# Fitting an antibody to a Panacea domain

The chemical problem at this site was its mixed character: aromatic and aliphatic side chains on helices lay beside charged residues and a polar, acidic tail. A binder had to cover the greasy surface without stranding polar groups away from water. The target was an antitoxin SocA-like Panacea domain-containing protein from Eubacteriales, and the binder was an antibody Fv.

Target sequence: MDIWTVADWFLKREAMDHSKLEGMVYLSYAWFYALHHQALFETPGFEALPTYIAEPRLFEKYKASGHKKLMFQGDVNVGKEMDAFLESVYRIYAPADGEALSSYLRQSAPYQKARARQGDFRIALKDMQAYYERQVQSDD

Starting Fv: VH: EVQLQQSGAELVKAGASVKLSCPASGLTFTYFLMHWVKQRPEQGLEWIGRILTYRGSRKFDPKFQGKATITADTSSNTAYLQLSSLTSEDTAVYYCARSGVTDLEYWGQGTTLTVSS VL: DIQMTQSSSSFSVSLGDRVTITCKATEDLEGFIAWYQQKPGSAPRLLISGMLILATGVPSRFSGSGSGKDYTLSITSLQTEDVATYYCQQNADAPLTFGGGTKLEIK

Predicted starting complex, target first:
């Protein structure tokens, strides 16, 4: 799936600011891998910015929007099972606004480890995967 | 919407086994974890274990390994808890619950299990 | 295994009170904690996930906070429908242990 389809899926359900959108996309990627050991989309480059997690492609597209709420009015068709997955992410995190969601994400180890690295604020995919997989580990 | 409709109360003799069911409606199993939680009278909640229905991957509290078996049937959207070698300590209400990406958002109504001597 | 301790098994409270229920873990949870409400004869209900995020339909008088090993559930302006038992649960590492519960009773 591509990152733009994931972003538009959320923007169709709710007008939201850039930081909330970035958080939703990040959490979708992290949880999809934790549950299925598959990449939700190709070549993620999540970065631990000072106040929120951003993906460079989304950041570049929406950085000029400031605090404006983003929205999407077109059709998004991801199939029944993917729709159910994205809905589960949305339902849990949607009550948080962009600041609350960003505050929650800043407390996570992948963010904190990325902030601690000198000169490179990229979230290590191994750190993200290890953090979210803990909750879905199995005995088999 | 989403409902977890658990099977009815069970009265079973000590030493026997029982299989409790948790059919789900209004959801798909593919990307979700089904959990089982025990609550004895006047005691708190105890997490038994979970199954990732897509792969059948399971995790148990060590206290329930050998006691509990968790399975799922994706064709019928039903999760199961089997308890073996029943004792009076197994007398409790058993809840099924679903999580997707975080905590237990949907809960069944509970099934009361009574183990008689 | 991570153990969860709720400091009080019960509180006597008055309508309109601010109530704070605490939960202490034996290990750092990194914010992986949830709070549940259970009324007699009913299944538990999720109130707060991820320490901070109110579940859908939960009134804004409920809030969560904490860090590390120490977490709280707060209820501002207590209502009659808030009379229940409250459980914390960690989901940082299996087994996903619950606290012992804290029952609220109206004076």
């Amino acid at each position: 799936m591509d990152i733009w389809t994931v972003a538009d899926w959320f923007l169709k359900r709710e007008a939201m600011d850039h930081s909330k959108l970035e958080g939703m996309v990040y959490l979708s990627y992290a949880w999809f891998y934790a549950l299925h050991h598959q990449a939700l989309f190709e070549t993620p480059g999540f970065e631990a910015l000072p106040t929120y997690i951003a993906e460079p492609r989304l950041f570049e597209k929406y950085k000029a929007s400031g605090h404006k709420k983003l929205m999407f009015q077109g059709d998004v068709n991801v199939g029944k099972e993917m729709d159910a997955f994205l809905e589960s992410v949305y339902r849990i995190y949607a009550p948080a606004d962009g600041e609350a969601l960003s505050s929650y994400l800043r407390q996570s180890a992948p963010y904190q480890k990325a902030r601690a690295r000198q000169g490179d604020f990229r979230i290590a995919l191994k750190d993200m995967q290890a953090y979210y997989e803990r909750q879905v580990q199995s005995d088999d | 919407e989403v409902q977890l409709q658990q099977s009815g109360a069970e009265l079973v003799k000590a030493g026997a086994s029982v299989k409790l069911s948790c059919p789900a409606s209004g959801l798909t199993f593919t990307y979700f974890l089904m959990h089982w939680v025990k609550q004895r009278p006047e005691q708190g909640l105890e997490w038994i274990g979970r199954i990732l229905t897509y792969r059948g991957s399971r995790k148990f509290d060590p206290k329930f390994q050998g006691k509990a078996t968790i399975t799922a049937d994706t064709s019928s959207n039903t999760a199961y808890l089997q308890l073996s070698s029943l004792t009076s300590e197994d007398t409790a209400v058993y809840y099924c619950a679903r999580s997707g990406v975080t905590d237990l958002e949907y809960w069944g109504q509970g099934t009361t299990l009574t183990v008689s001597s | 295994d991570i153990q969860m301790t709720q400091s009080s098994s019960s509180f006597s409270v008055s309508l309109g009170d601010r109530v704070t229920i605490t939960c202490k873990a034996t290990e750092d949870l990194e914010g992986f904690i949830a709070w549940y409400q259970q009324k007699p004869g009913s299944a538990p209900r999720l109130l707060i996930s991820g320490m901070l995020i109110l579940a859908t339909g939960v009134p804004s008088r409920f809030s969560g906070s904490g860090s590390g090993k120490d977490y709280t559930l707060s209820i501002t302006s207590l209502q009659t429908e808030d009379v229940a038992t409250y459980y914390c649960q960690q989901n940082a590492d299996a087994p996903l242990t619950f606290g012992g519960g804290t029952k609220l009773e109206i004076k």

All structures and changes in binding described here were predicted, not measured. H: and L: mark the binder's heavy and light chains, each numbered sequentially, and unprefixed residues belong to the target. Each variant was compared with its parent, the best design up to that point.

## CDR-H1 and the tail contacts

H:Y31->F + H:R58->P + L:F32->P gave a large predicted loss. In the parent, H:Y31 lay against F32, H36, E81 and F85, the H:R58 backbone hydrogen-bonded to D139 and D140, and L:F32 covered Y131 and Q135. The variant could not be placed reliably. Proline lacks an amide hydrogen and restricts the backbone, so either proline might have cost more than the missing hydroxyl.

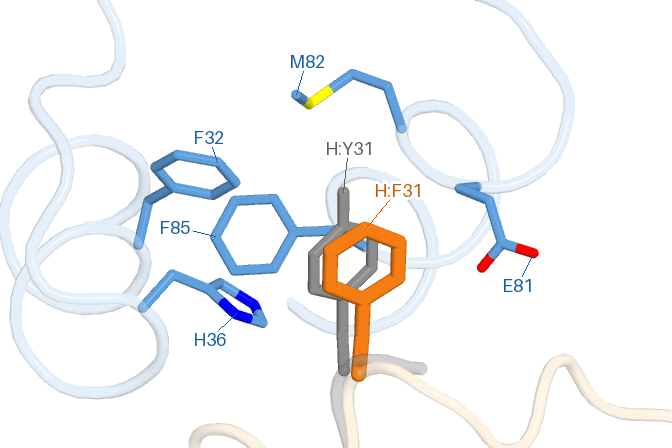
H:Y31->F near F32, H36, E81 and F85, with the old side chain gray, the new one orange and target residues blue. The close-ups each come from a single predicted structure, whose polar contacts are dashed; only those that persist from model to model count as bonds in the text.

## CDR-H3 and the neighboring loops

H:V101->L + H:E105->Y came out far behind in the prediction. H:V101 had sat against W31, V89 and I92, while H:E105 formed a salt bridge with R91. Leucine kept the hydrophobic character with a different shape, and tyrosine removed the charge. With no dependable model of the complex, the cause stayed open.

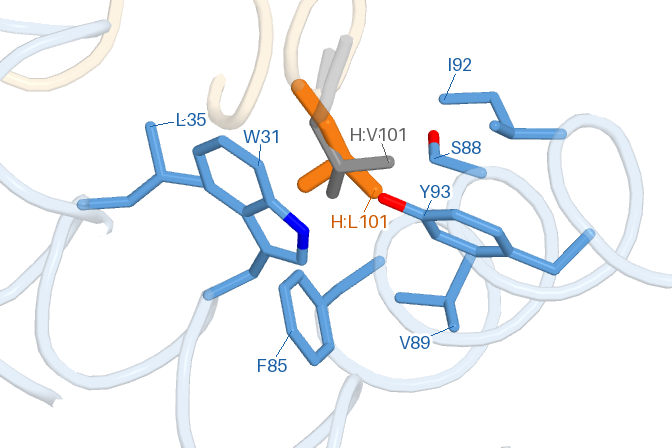
H:V101->L beside W31, V89 and I92.

With H:L33->F + H:R50->L + L:L54->F, predicted binding was sharply reduced. H:L33 had rested on L35, L:L54 had grazed P95, and H:R50 had hydrogen-bonded to the backbone of Q135 and Q137. The new binding mode was uncertain, but a leucine side chain could not have supplied those bonds.

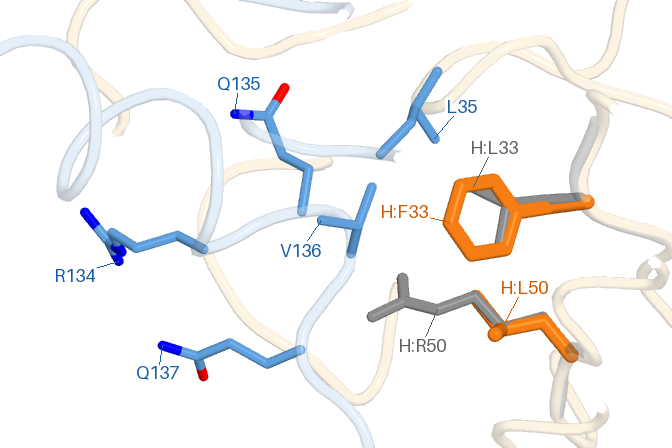
H:R50->L and H:L33->F overlaid on the parent's pose, near L35, Q135, V136 and Q137.

The predicted effect of H:R58->S + H:V101->Q + L:T56->A was strongly negative, and no reliable placement emerged. H:R58 had bound the tail through its backbone, and L:T56 had only skimmed R91 and P95. A plausible liability was the polar glutamine, introduced where valine had met W31, V89 and I92.

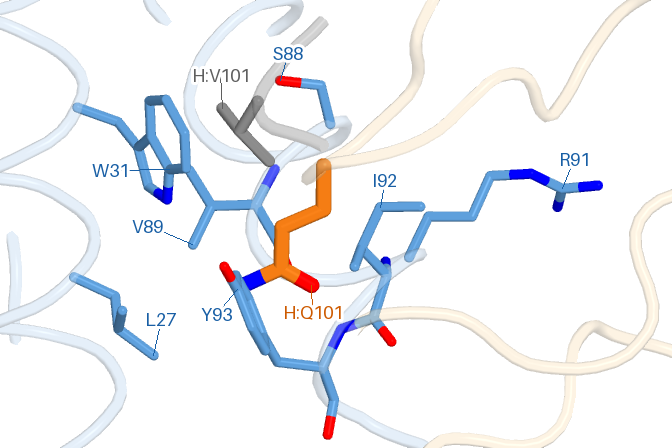
H:V101->Q overlaid on the parent's pose, near W31, V89 and I92.

H:V101->F + L:I53->F + L:A55->L produced a large predicted gain and became the parent. H:F101 kept valine's partners and also reached Y93. L:F53 extended from Y93 onto A96, L101 and Y104, and L:L55 met I92, where alanine had made no lasting contact.

Elsewhere, H:Y31 gained M82, while H:R55 lost its hydrogen bond to H37. The larger side chains probably covered the hydrophobic surface more completely, although their individual contributions could not be separated.

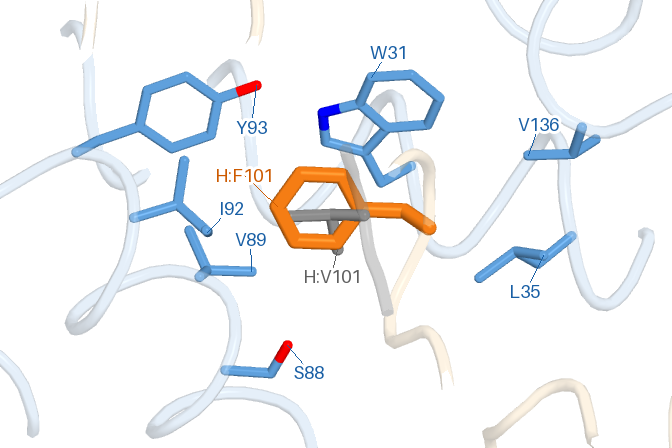
H:V101->F among W31, V89, I92 and Y93.

H:F32->P + H:G100->N + H:F101->Y + L:L55->F came out behind in the prediction, and the binder shifted. H:P32 gave up A84 and S88, while H:N100, like glycine, made only glancing contacts. H:Y101 hydrogen-bonded to the V89 backbone but lost Y93, and L:F55 lost the hold on I92. The new hydrogen bond apparently did not compensate for the lost packing.

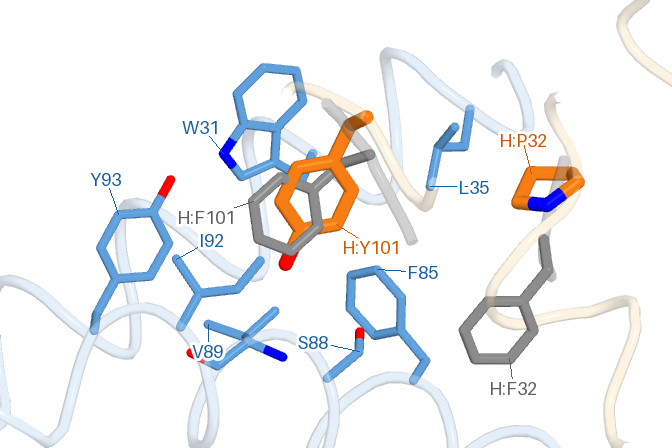
H:F101->Y and H:F32->P near W31, L35, S88, V89 and I92.

## Polar contacts around the hydrophobic patch

H:Y54->N + H:E105->N left predicted binding essentially unchanged, so the parent stayed. H:Y54 had contacted H36 and hydrogen-bonded to Q38, but asparagine only brushed H36. H:N105 gave up glutamate's bond to S88, salt bridge with R91 and contact with I92. New hydrogen bonds from H:Y106 to R91 and H:R50 to the Q135 backbone may have compensated. The salt bridge looked dispensable in this setting.

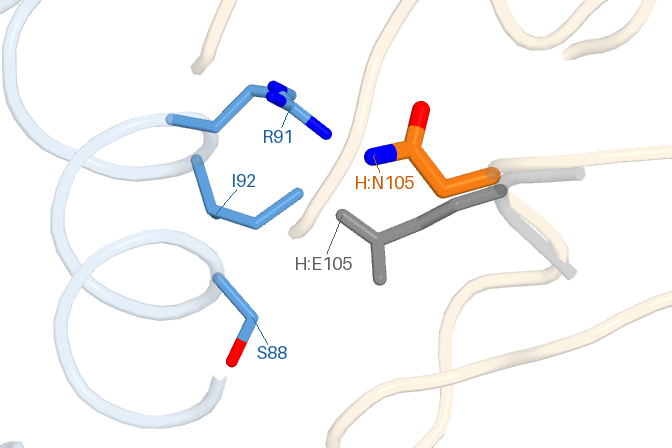
H:E105->N beside S88, R91 and I92.

H:Y31->L + H:F32->Y + H:R50->I + L:E30->Y was predicted to be very harmful and yielded no trustworthy complex. The replacements removed the ring lying among F32, H36, E81, M82 and F85, added a hydroxyl near A84 and S88, and eliminated the side chains bonding to the Q137 backbone and R134. Any of these could have contributed.

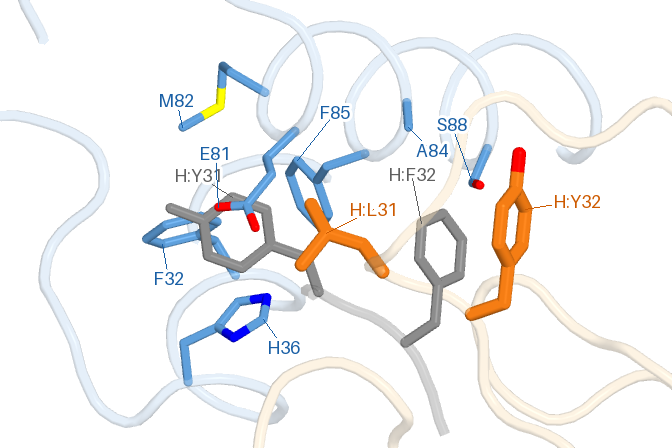
H:Y31->L and H:F32->Y near F32, H36, E81, A84 and F85.

## Loop backbones and ring positions

Predicted binding was improved by H:R58->T + H:G100->A, and both replacements were carried forward. H:R58 no longer had a steady contact, and threonine only brushed D139 and D140. H:A100 added a light touch on F85 to glycine's marginal contacts with L35 and S88, while H:F32 lost S88. These contacts did not explain the gain, though alanine may have steadied CDR-H3.

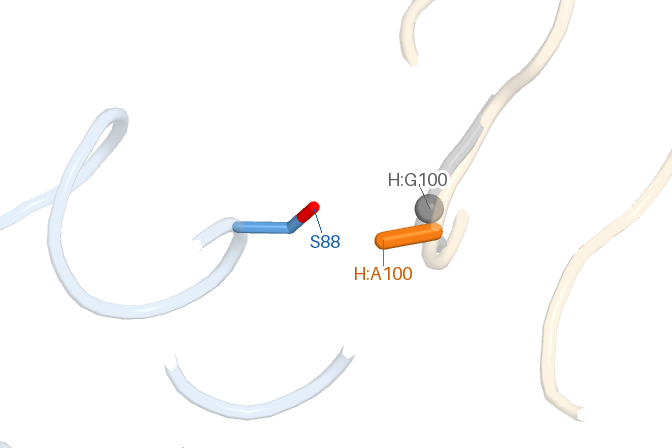
H:G100->A next to S88.

For H:F32->V + H:F101->I + L:A92->Q, the result was a predicted loss. H:V32 no longer reached A84 or F85, and neighboring H:Y31 lost F85 and its backbone bond to H36. H:I101 remained in the hydrophobic patch, exchanging V89 for L35. L:Q92 turned faint contacts into packing against R134 and a hydrogen bond to Q135, which seemingly could not offset the removal of the rings.

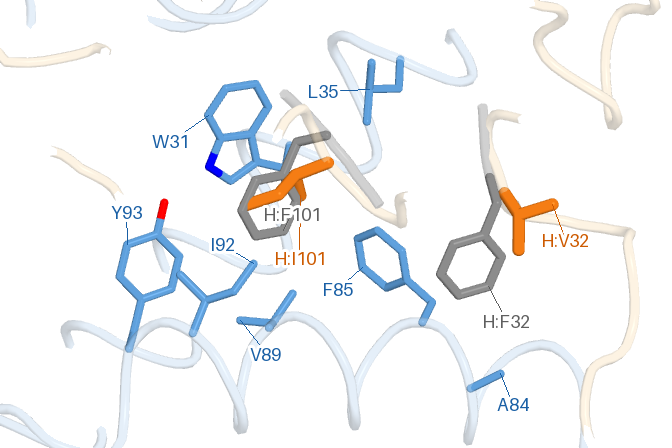
H:F101->I and H:F32->V near W31, L35, A84, F85 and I92.

## The light chain and the Y131 helix

H:T58->F + L:F32->L + L:L54->F was predicted to be harmless but brought no gain, and was not kept. H:F58 lost threonine's faint tail contacts, L:L32 traded Y131 for Q135, and L:F54 grazed P95 as leucine had. Neither added ring found a surface to cover, which probably explained why the extra bulk achieved little.

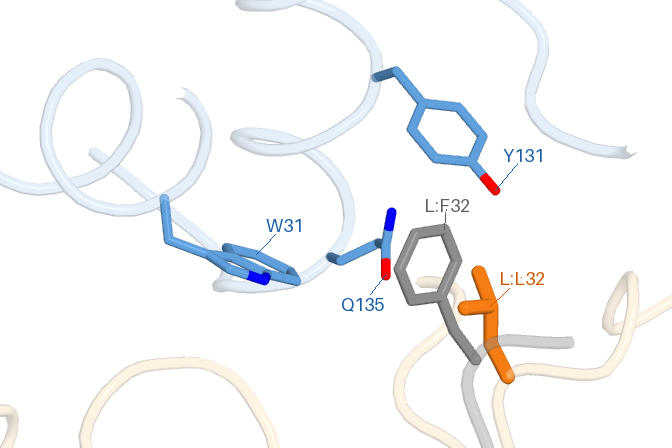
L:F32->L near W31, Y131 and Q135.

A large predicted loss followed H:F101->N + H:E105->D + L:F53->L, with no credible bound arrangement. The variant removed the rings covering W31, V89, I92 and Y93 on one side and A96, L101 and Y104 on the other, and shortened the acid facing R91. Given the earlier tolerance of H:N105, the lost rings were the likelier cause.

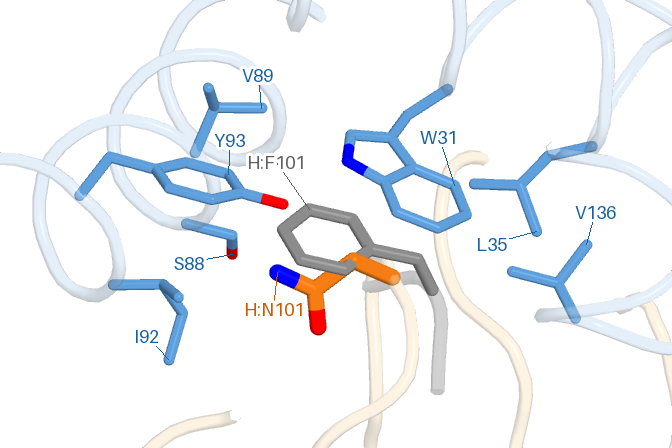
H:F101->N among W31, V89, I92 and Y93.

H:T53->P + H:D103->V + L:G31->H + L:P95->T came out ahead in the prediction and became the parent. None of the old residues had held a steady contact, and H:P53 and L:T95 made none either. H:V103 now lay against I92, and L:H31 lightly touched Y104.

H:R50 and H:S57 also gained hydrogen bonds to S138, while H:Y54 loosened from H36 and Q38. Exchanging an acid for a hydrophobic residue beside I92 made chemical sense, but was not tested alone.

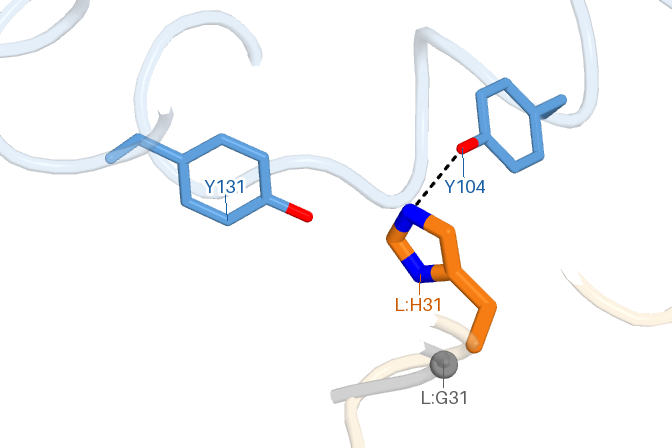
L:G31->H near Y104 and Y131.

With H:F32->Y + H:Y54->R + H:S57->W + L:F32->I, the predicted effect was negative, and the parent was retained. H:Y32 kept A84 and bonded to its backbone, and H:R54 turned a faint contact with Q38 into a hydrogen bond. H:W57 lay against H37 and S138 but lost serine's bond to S138, as did H:R50. L:I32 kept Q135 while losing W31 and Y131. Those losses may have outweighed the new bonds.

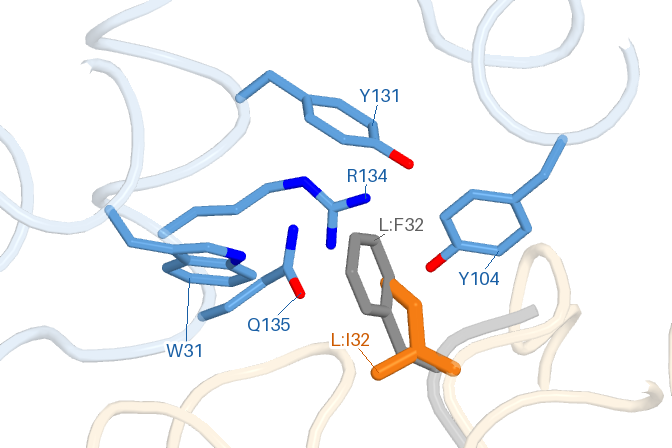
L:F32->I near W31, Y131 and Q135.

## What the site wanted from a binder

The best design overall came from the variant that introduced H:V103, and it finished far ahead of the start in the prediction. It carried H:T53->P + H:R58->T + H:G100->A + H:V101->F + H:D103->V + L:G31->H + L:I53->F + L:A55->L + L:P95->T.

Final Fv: VH: EVQLQQSGAELVKAGASVKLSCPASGLTFTYFLMHWVKQRPEQGLEWIGRILPYRGSTKFDPKFQGKATITADTSSNTAYLQLSSLTSEDTAVYYCARSAFTVLEYWGQGTTLTVSS VL: DIQMTQSSSSFSVSLGDRVTITCKATEDLEHFIAWYQQKPGSAPRLLISGMLFLLTGVPSRFSGSGSGKDYTLSITSLQTEDVATYYCQQNADATLTFGGGTKLEIK

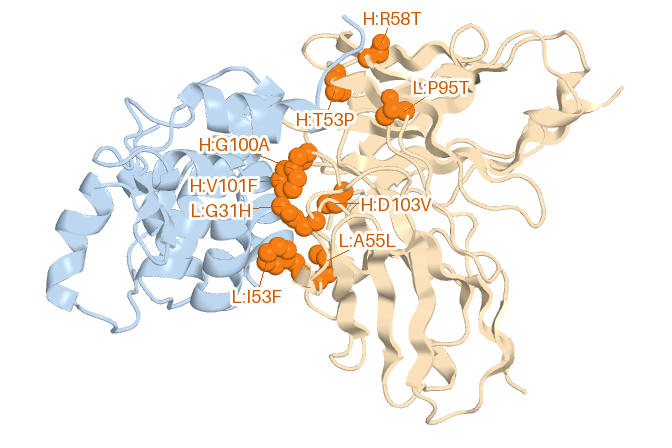
The final complex, with the target pale blue, the binder pale orange and side chains differing from the start as orange spheres.

The predictions favored broad hydrophobic coverage: phenylalanine at H:101 against W31, V89, I92 and Y93, phenylalanine at L:53 across Y93, A96, L101 and Y104, and valine at H:103 beside I92. They also favored keeping the rings of H:Y31 near H36 and F85 and H:F32 against A84. L:F32 covered W31, Y131 and Q135, although one variant tolerated leucine there.

At the polar edge, the favored design kept hydrogen-bonding side chains at H:R50 and H:S57 near S138, backbone bonds to D139, and salt bridges from H:K59 to D139 and L:E30 to R134. The charge at H:105 appeared less important.

The predictions argued against polar amides at H:101, aliphatic residues at H:50, and giving up well-seated rings while adding hydrogen bonds elsewhere. Every variant combined several replacements, so these preferences remained inferences about each position.